User: The target is archaeal ribonuclease P protein component 1.

Target sequence: MQLNRKDVIRSELIGTTIKIVDSKNPSLIGNEGKIIDETKNSFKIAYNDKTKVVLKEQITFDIKFKNQTIRVDGKLFVGKPEDRIKK

Starting nanobody, numbered sequentially: EVQLQASGGGLVQPGGSLRLSCAASGIDIDDYFMSWYRQAPGKQREVVATILKDLLLIYQDSVEGRFTISRDMAKNTVYLQMNSLKPEDTAVYFCNADLVSEDGVEYWGQGTQVTVSS

Advisor: All structures and binding effects discussed here are model predictions, not experimental findings.

User: The first trial is D98→E, in the binder's CDR3. What happens?

Advisor: Predicted binding is essentially unchanged, so the parent sequence stays. D98 forms salt bridges with target R5 and K6. The longer glutamate keeps the bridge to R5 and packs against K6, while binder F33 picks up target I9, apparently an even trade.

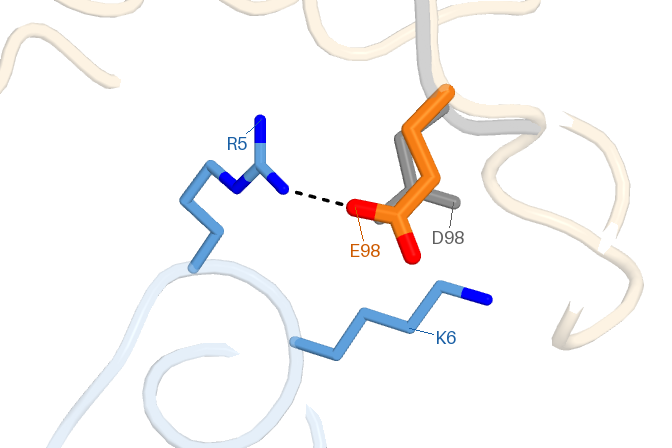
D98→E beside target R5 and K6, with the old side chain gray, the new one orange and target residues blue. Only one of the repeated predictions is pictured each time, with dashes for its possible hydrogen bonds; the text goes by what most predictions agree on, which may be fewer bonds.

User: What about Y59→A, in CDR2?

Advisor: It is predicted to bind far worse and is dropped. Y59 makes a backbone-to-backbone hydrogen bond with target T69, whereas the variant has no reliable pose. Alanine could make that bond too, so the large side chain may help support this stretch of the binder.

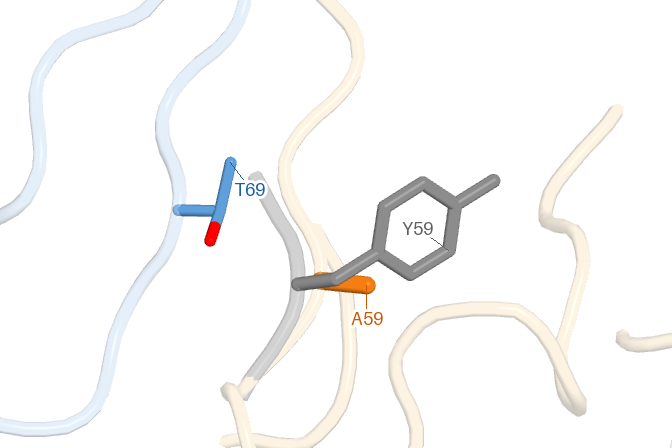
Y59→A near target T69, with the variant overlaid on the earlier pose.

User: And K53→G, also in CDR2?

Advisor: This makes no appreciable difference in silico and is not kept. K53 only grazes target K87, and glycine has no lasting contact, though binder L55 gains packing on target K75. The lysine seems dispensable.

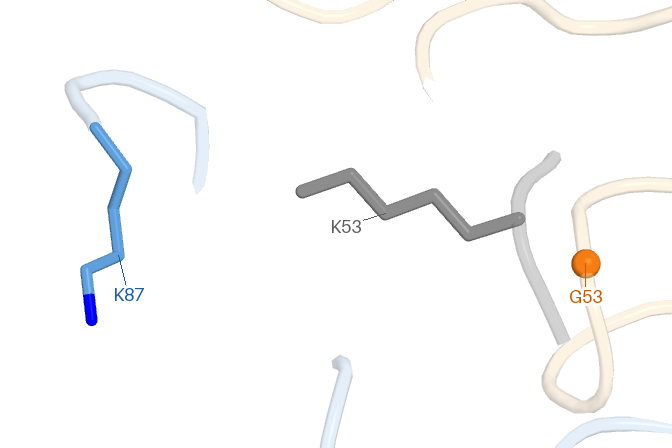
K53→G near target K87.

User: How does D103→E fare in CDR3?

Advisor: It performs on par with the parent sequence in silico, so D103 stays. Either acid forms salt bridges with target K6 and R10, whose flexible side chains can probably accommodate the difference in reach.

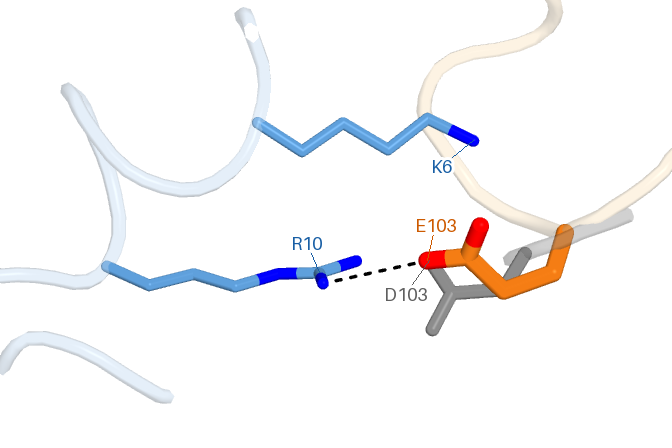
D103→E with target K6 and R10.

User: What do D98→L and S101→E do together in CDR3?

Advisor: They are predicted to boost binding, and both enter the parent sequence. Leucine gives up the salt bridges and packs on target R5 and K6, whose long hydrocarbon stems can suit a nonpolar neighbor. S101 brushes target I85, E101 also brushes K86, and binder L56 gains contact with target V8. Neither edit can be credited alone.

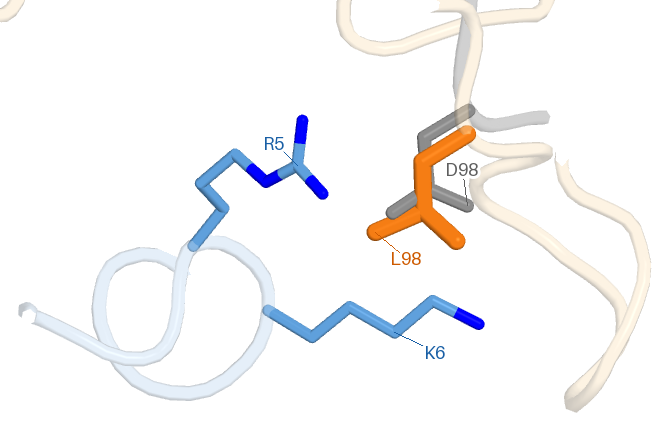
D98→L with target R5 and K6.

User: What about V100→D, in the same loop?

Advisor: The variant underperforms badly in silico and is discarded. V100 lightly touches target K6, I9 and R10. Aspartate forms a salt bridge with K6, and binder E101 and E102 gain polar contacts. However, binder N96 loses its hydrogen bond to target R5, L98 its packing on target K6, and L56 its packing on target L76. The new charge may pull the loop out of a better arrangement.

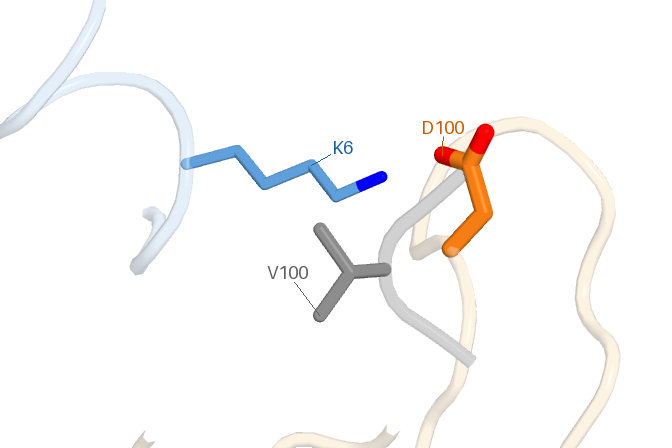
V100→D with target K6, the old binder overlaid on the new pose.

User: And L55→N, in CDR2?

Advisor: Predicted binding diminishes sharply, so L55 stays. Leucine packs on target D73 and L76 and pairs backbones with D73. Asparagine retains that pairing and the L76 contact, and adds a hydrogen bond to D73, but binder L56 loses L76. A polar group probably compensates poorly for weaker hydrophobic packing here.

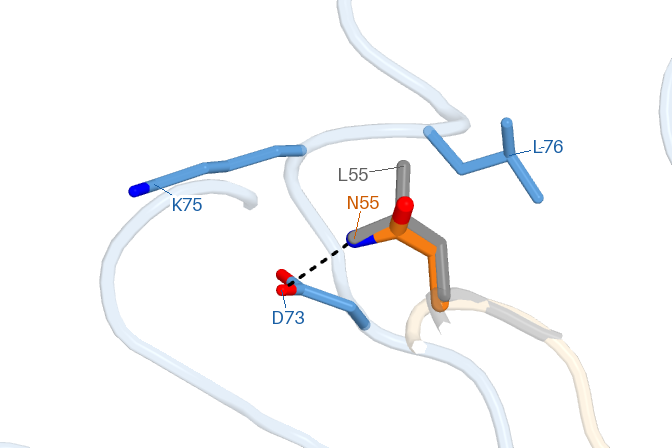
L55→N with target D73, K75 and L76.

User: How about L52→I with Y59→L, both in CDR2?

Advisor: This pair is predicted to bind worse and is set aside. L52 has no stable contact, while I52 packs on target I85. L59 preserves the backbone bond to target T69, but binder V47 loses its packing on target Q2. Losing the aromatic ring may matter, as with alanine, though the edits cannot be separated.

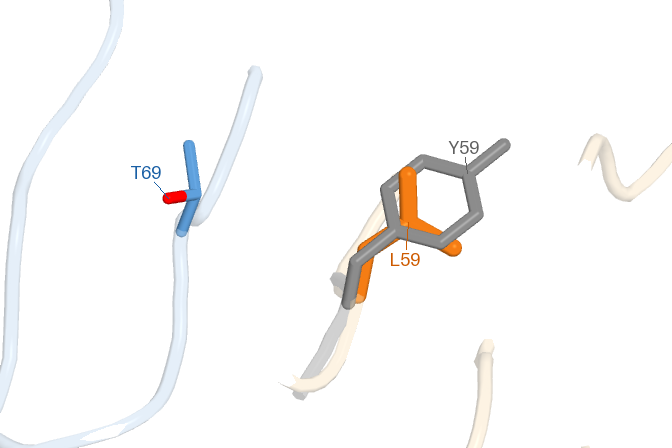
Y59→L with target T69.

User: What comes of L57→V and I58→Y in that stretch?

Advisor: They underperform heavily in silico, and neither is kept. L57 pairs backbones with target R71, and I58 packs on target Q68 and I70. The variant has no dependable pose. Tyrosine might crowd this strand pairing, but valine could also be responsible.

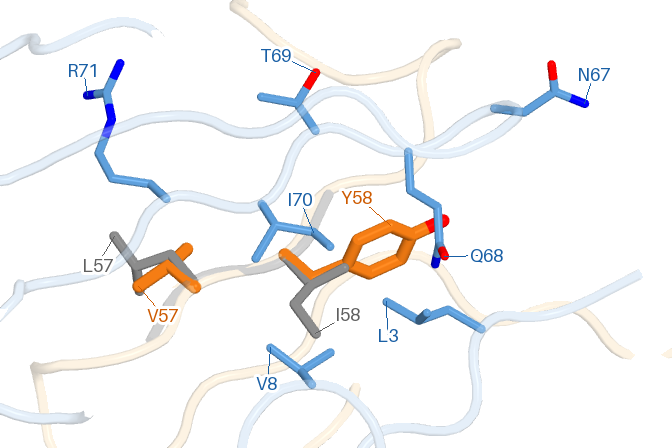
L57→V and I58→Y overlaid on the earlier pose, near target L3, V8 and N67 through R71.

User: What does V100→Y do in CDR3?

Advisor: It outperforms the parent sequence in silico and is carried forward. Where valine barely reaches the target, tyrosine packs on I9 and I85 and hydrogen-bonds to the R84 backbone. Its ring and hydroxyl seem well matched to nonpolar side chains beside an exposed backbone. Nearby contacts shift too: binder L56 trades target V8 and L76 for V72, and binder L99 loses its bond to target K6.

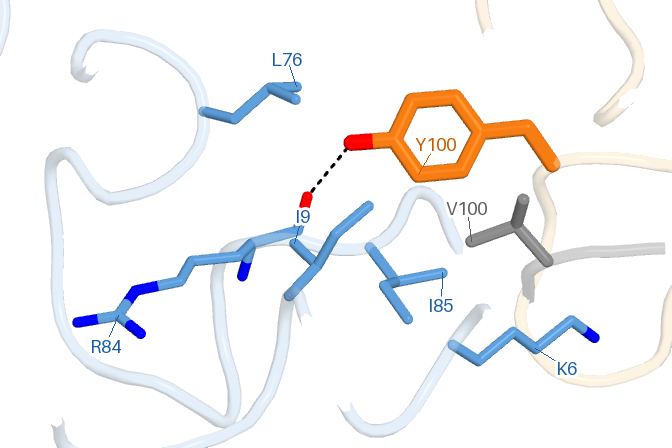
V100→Y with target K6, I9, L76, R84 and I85.

User: And S35→T in CDR1, together with Y59→W in CDR2?

Advisor: The variant is predicted to bind better and becomes the parent sequence. Threonine keeps serine's hydrogen bond to target R5. Tryptophan keeps the backbone bond to target T69 and adds packing on T69 and R71, plausibly through its broader ring. Binder E64 exchanges packing on target T69 for a salt bridge with target K64, and binder L56 and I58 gain target L3 or L76 contacts, L56 with L76 and I58 with L3. Either edit could contribute.

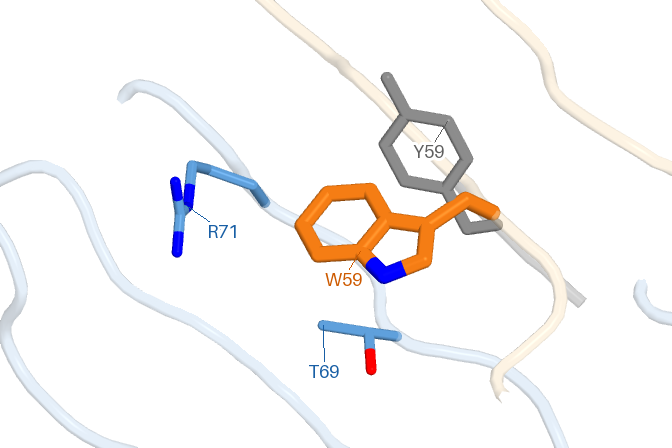
Y59→W with target T69 and R71.

User: What about L55→R with L56→S, in CDR2?

Advisor: They are predicted to diminish binding greatly and are dropped. Both leucines pack on target L76, and L55 also lies against target D73 and K75. No convincing pose emerges without them, possibly because charged and polar replacements strip away this hydrophobic contact.

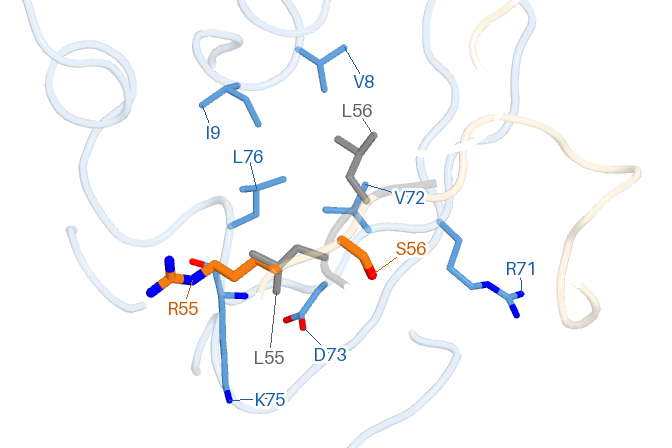
L55→R and L56→S with target V8, I9, R71, V72, D73, K75 and L76.

User: How do T35→D in CDR1 and I58→P in CDR2 fare?

Advisor: Predicted binding is much worse, so the parent sequence stands. T35 hydrogen-bonds to target R5, and I58 packs on target L3, Q68 and I70, but the variant cannot be placed with confidence. Proline could distort the paired strand, or aspartate could be hard to bury.

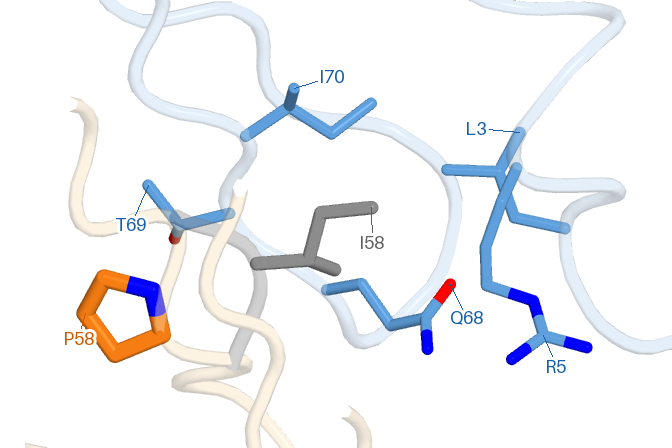
I58→P overlaid on the earlier pose, near target L3, R5, Q68, T69 and I70.

User: And L55→Y in CDR2 with Y100→Q in CDR3?

Advisor: The combination underperforms in silico and is not retained. Y55 keeps target D73 and L76 but loses K75, and binder L56 loses L76. Q100 merely skims target K6 and I85, giving up tyrosine's packing and its bond to R84. Either loss could explain the result.

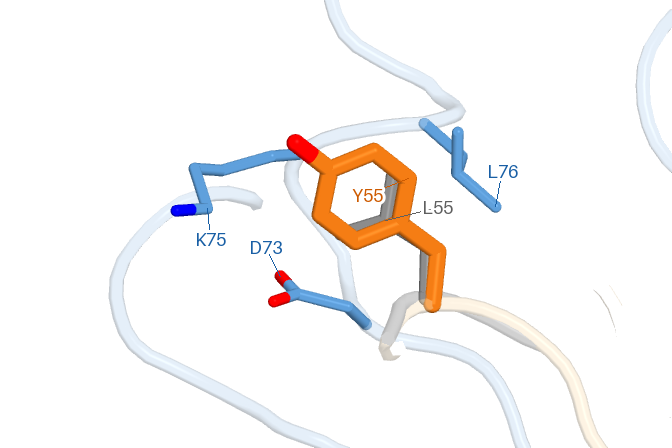
L55→Y with target D73, K75 and L76.

User: What happens with L98→E and Y100→V in CDR3?

Advisor: These edits are predicted to diminish binding, so both are left out. E98 replaces packing on target R5 with a salt bridge, and binder D103 bridges to target K6 and R10. Yet V100 holds only target I85, losing I9 and R84, and binder N96 releases target R5. The added charge pairs apparently do not offset such losses.

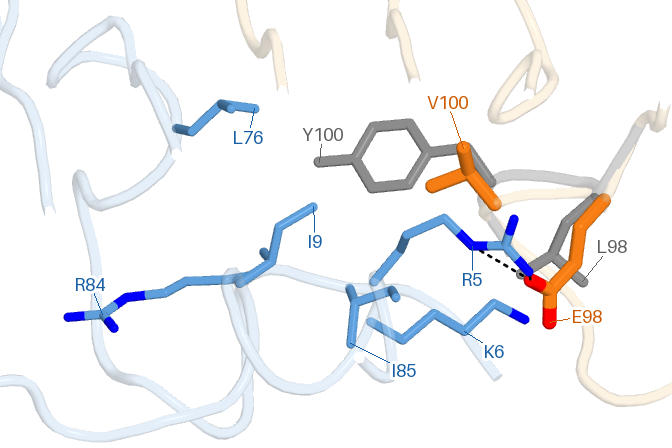
L98→E and Y100→V with target R5, K6, I9, L76, R84 and I85.

User: What about N96→T, at the base of CDR3?

Advisor: It is predicted to bind worse, and N96 stays. Asparagine hydrogen-bonds to target R5, which the shorter threonine hardly reaches. Binder Y100 also loses target R84 and I85, and binder F33 loses target I9, suggesting that N96 helps position its surroundings.

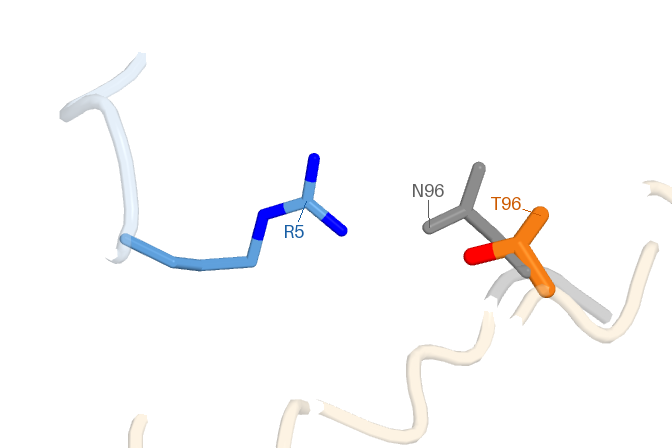
N96→T with target R5.

User: Which design is best overall, and what does this target want?

Advisor: The best carries S35→T, Y59→W, D98→L, V100→Y and S101→E. It far outperforms the starting nanobody in silico, with a confidently modelled interface.

Final sequence: EVQLQASGGGLVQPGGSLRLSCAASGIDIDDYFMTWYRQAPGKQREVVATILKDLLLIWQDSVEGRFTISRDMAKNTVYLQMNSLKPEDTAVYFCNALLYEEDGVEYWGQGTQVTVSS

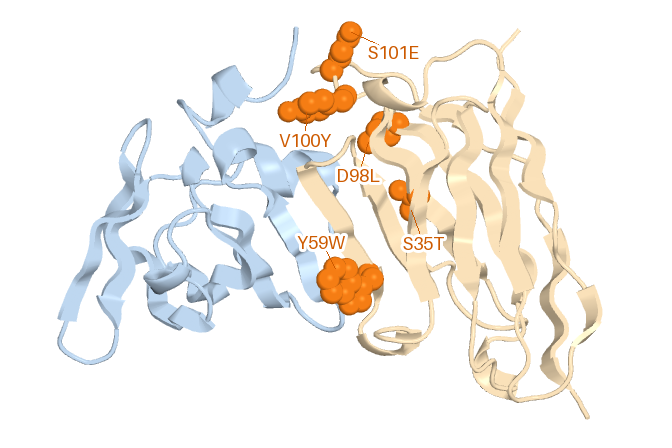
The final complex, with the target pale blue, the binder pale orange and side chains differing from the start as orange spheres.

The predictions favor surrounding target R5 with hydrogen-bonding side chains at binder 35, 37 and 96, an acid at 106, and packing from F33 and L98. They also favor a CDR2 strand whose backbone pairs with target T69, R71 and D73, flanked by binder D61 and E64 against target K64. That strand does best with leucines at 55 and 56 against target L76, isoleucine at 58 and a large aromatic at 59. At binder 100, tyrosine is preferred, spanning target I9, I85 and the R84 backbone.

The modelled results argue against polar replacements at 55, a small residue at 59, aspartate at 100 and threonine at 96. Tyrosine and proline at 58 are suspect, though each appears only with another edit. Despite this site's many basic residues, extra salt bridges are not predicted to help when they come at the cost of packing and existing hydrogen bonds.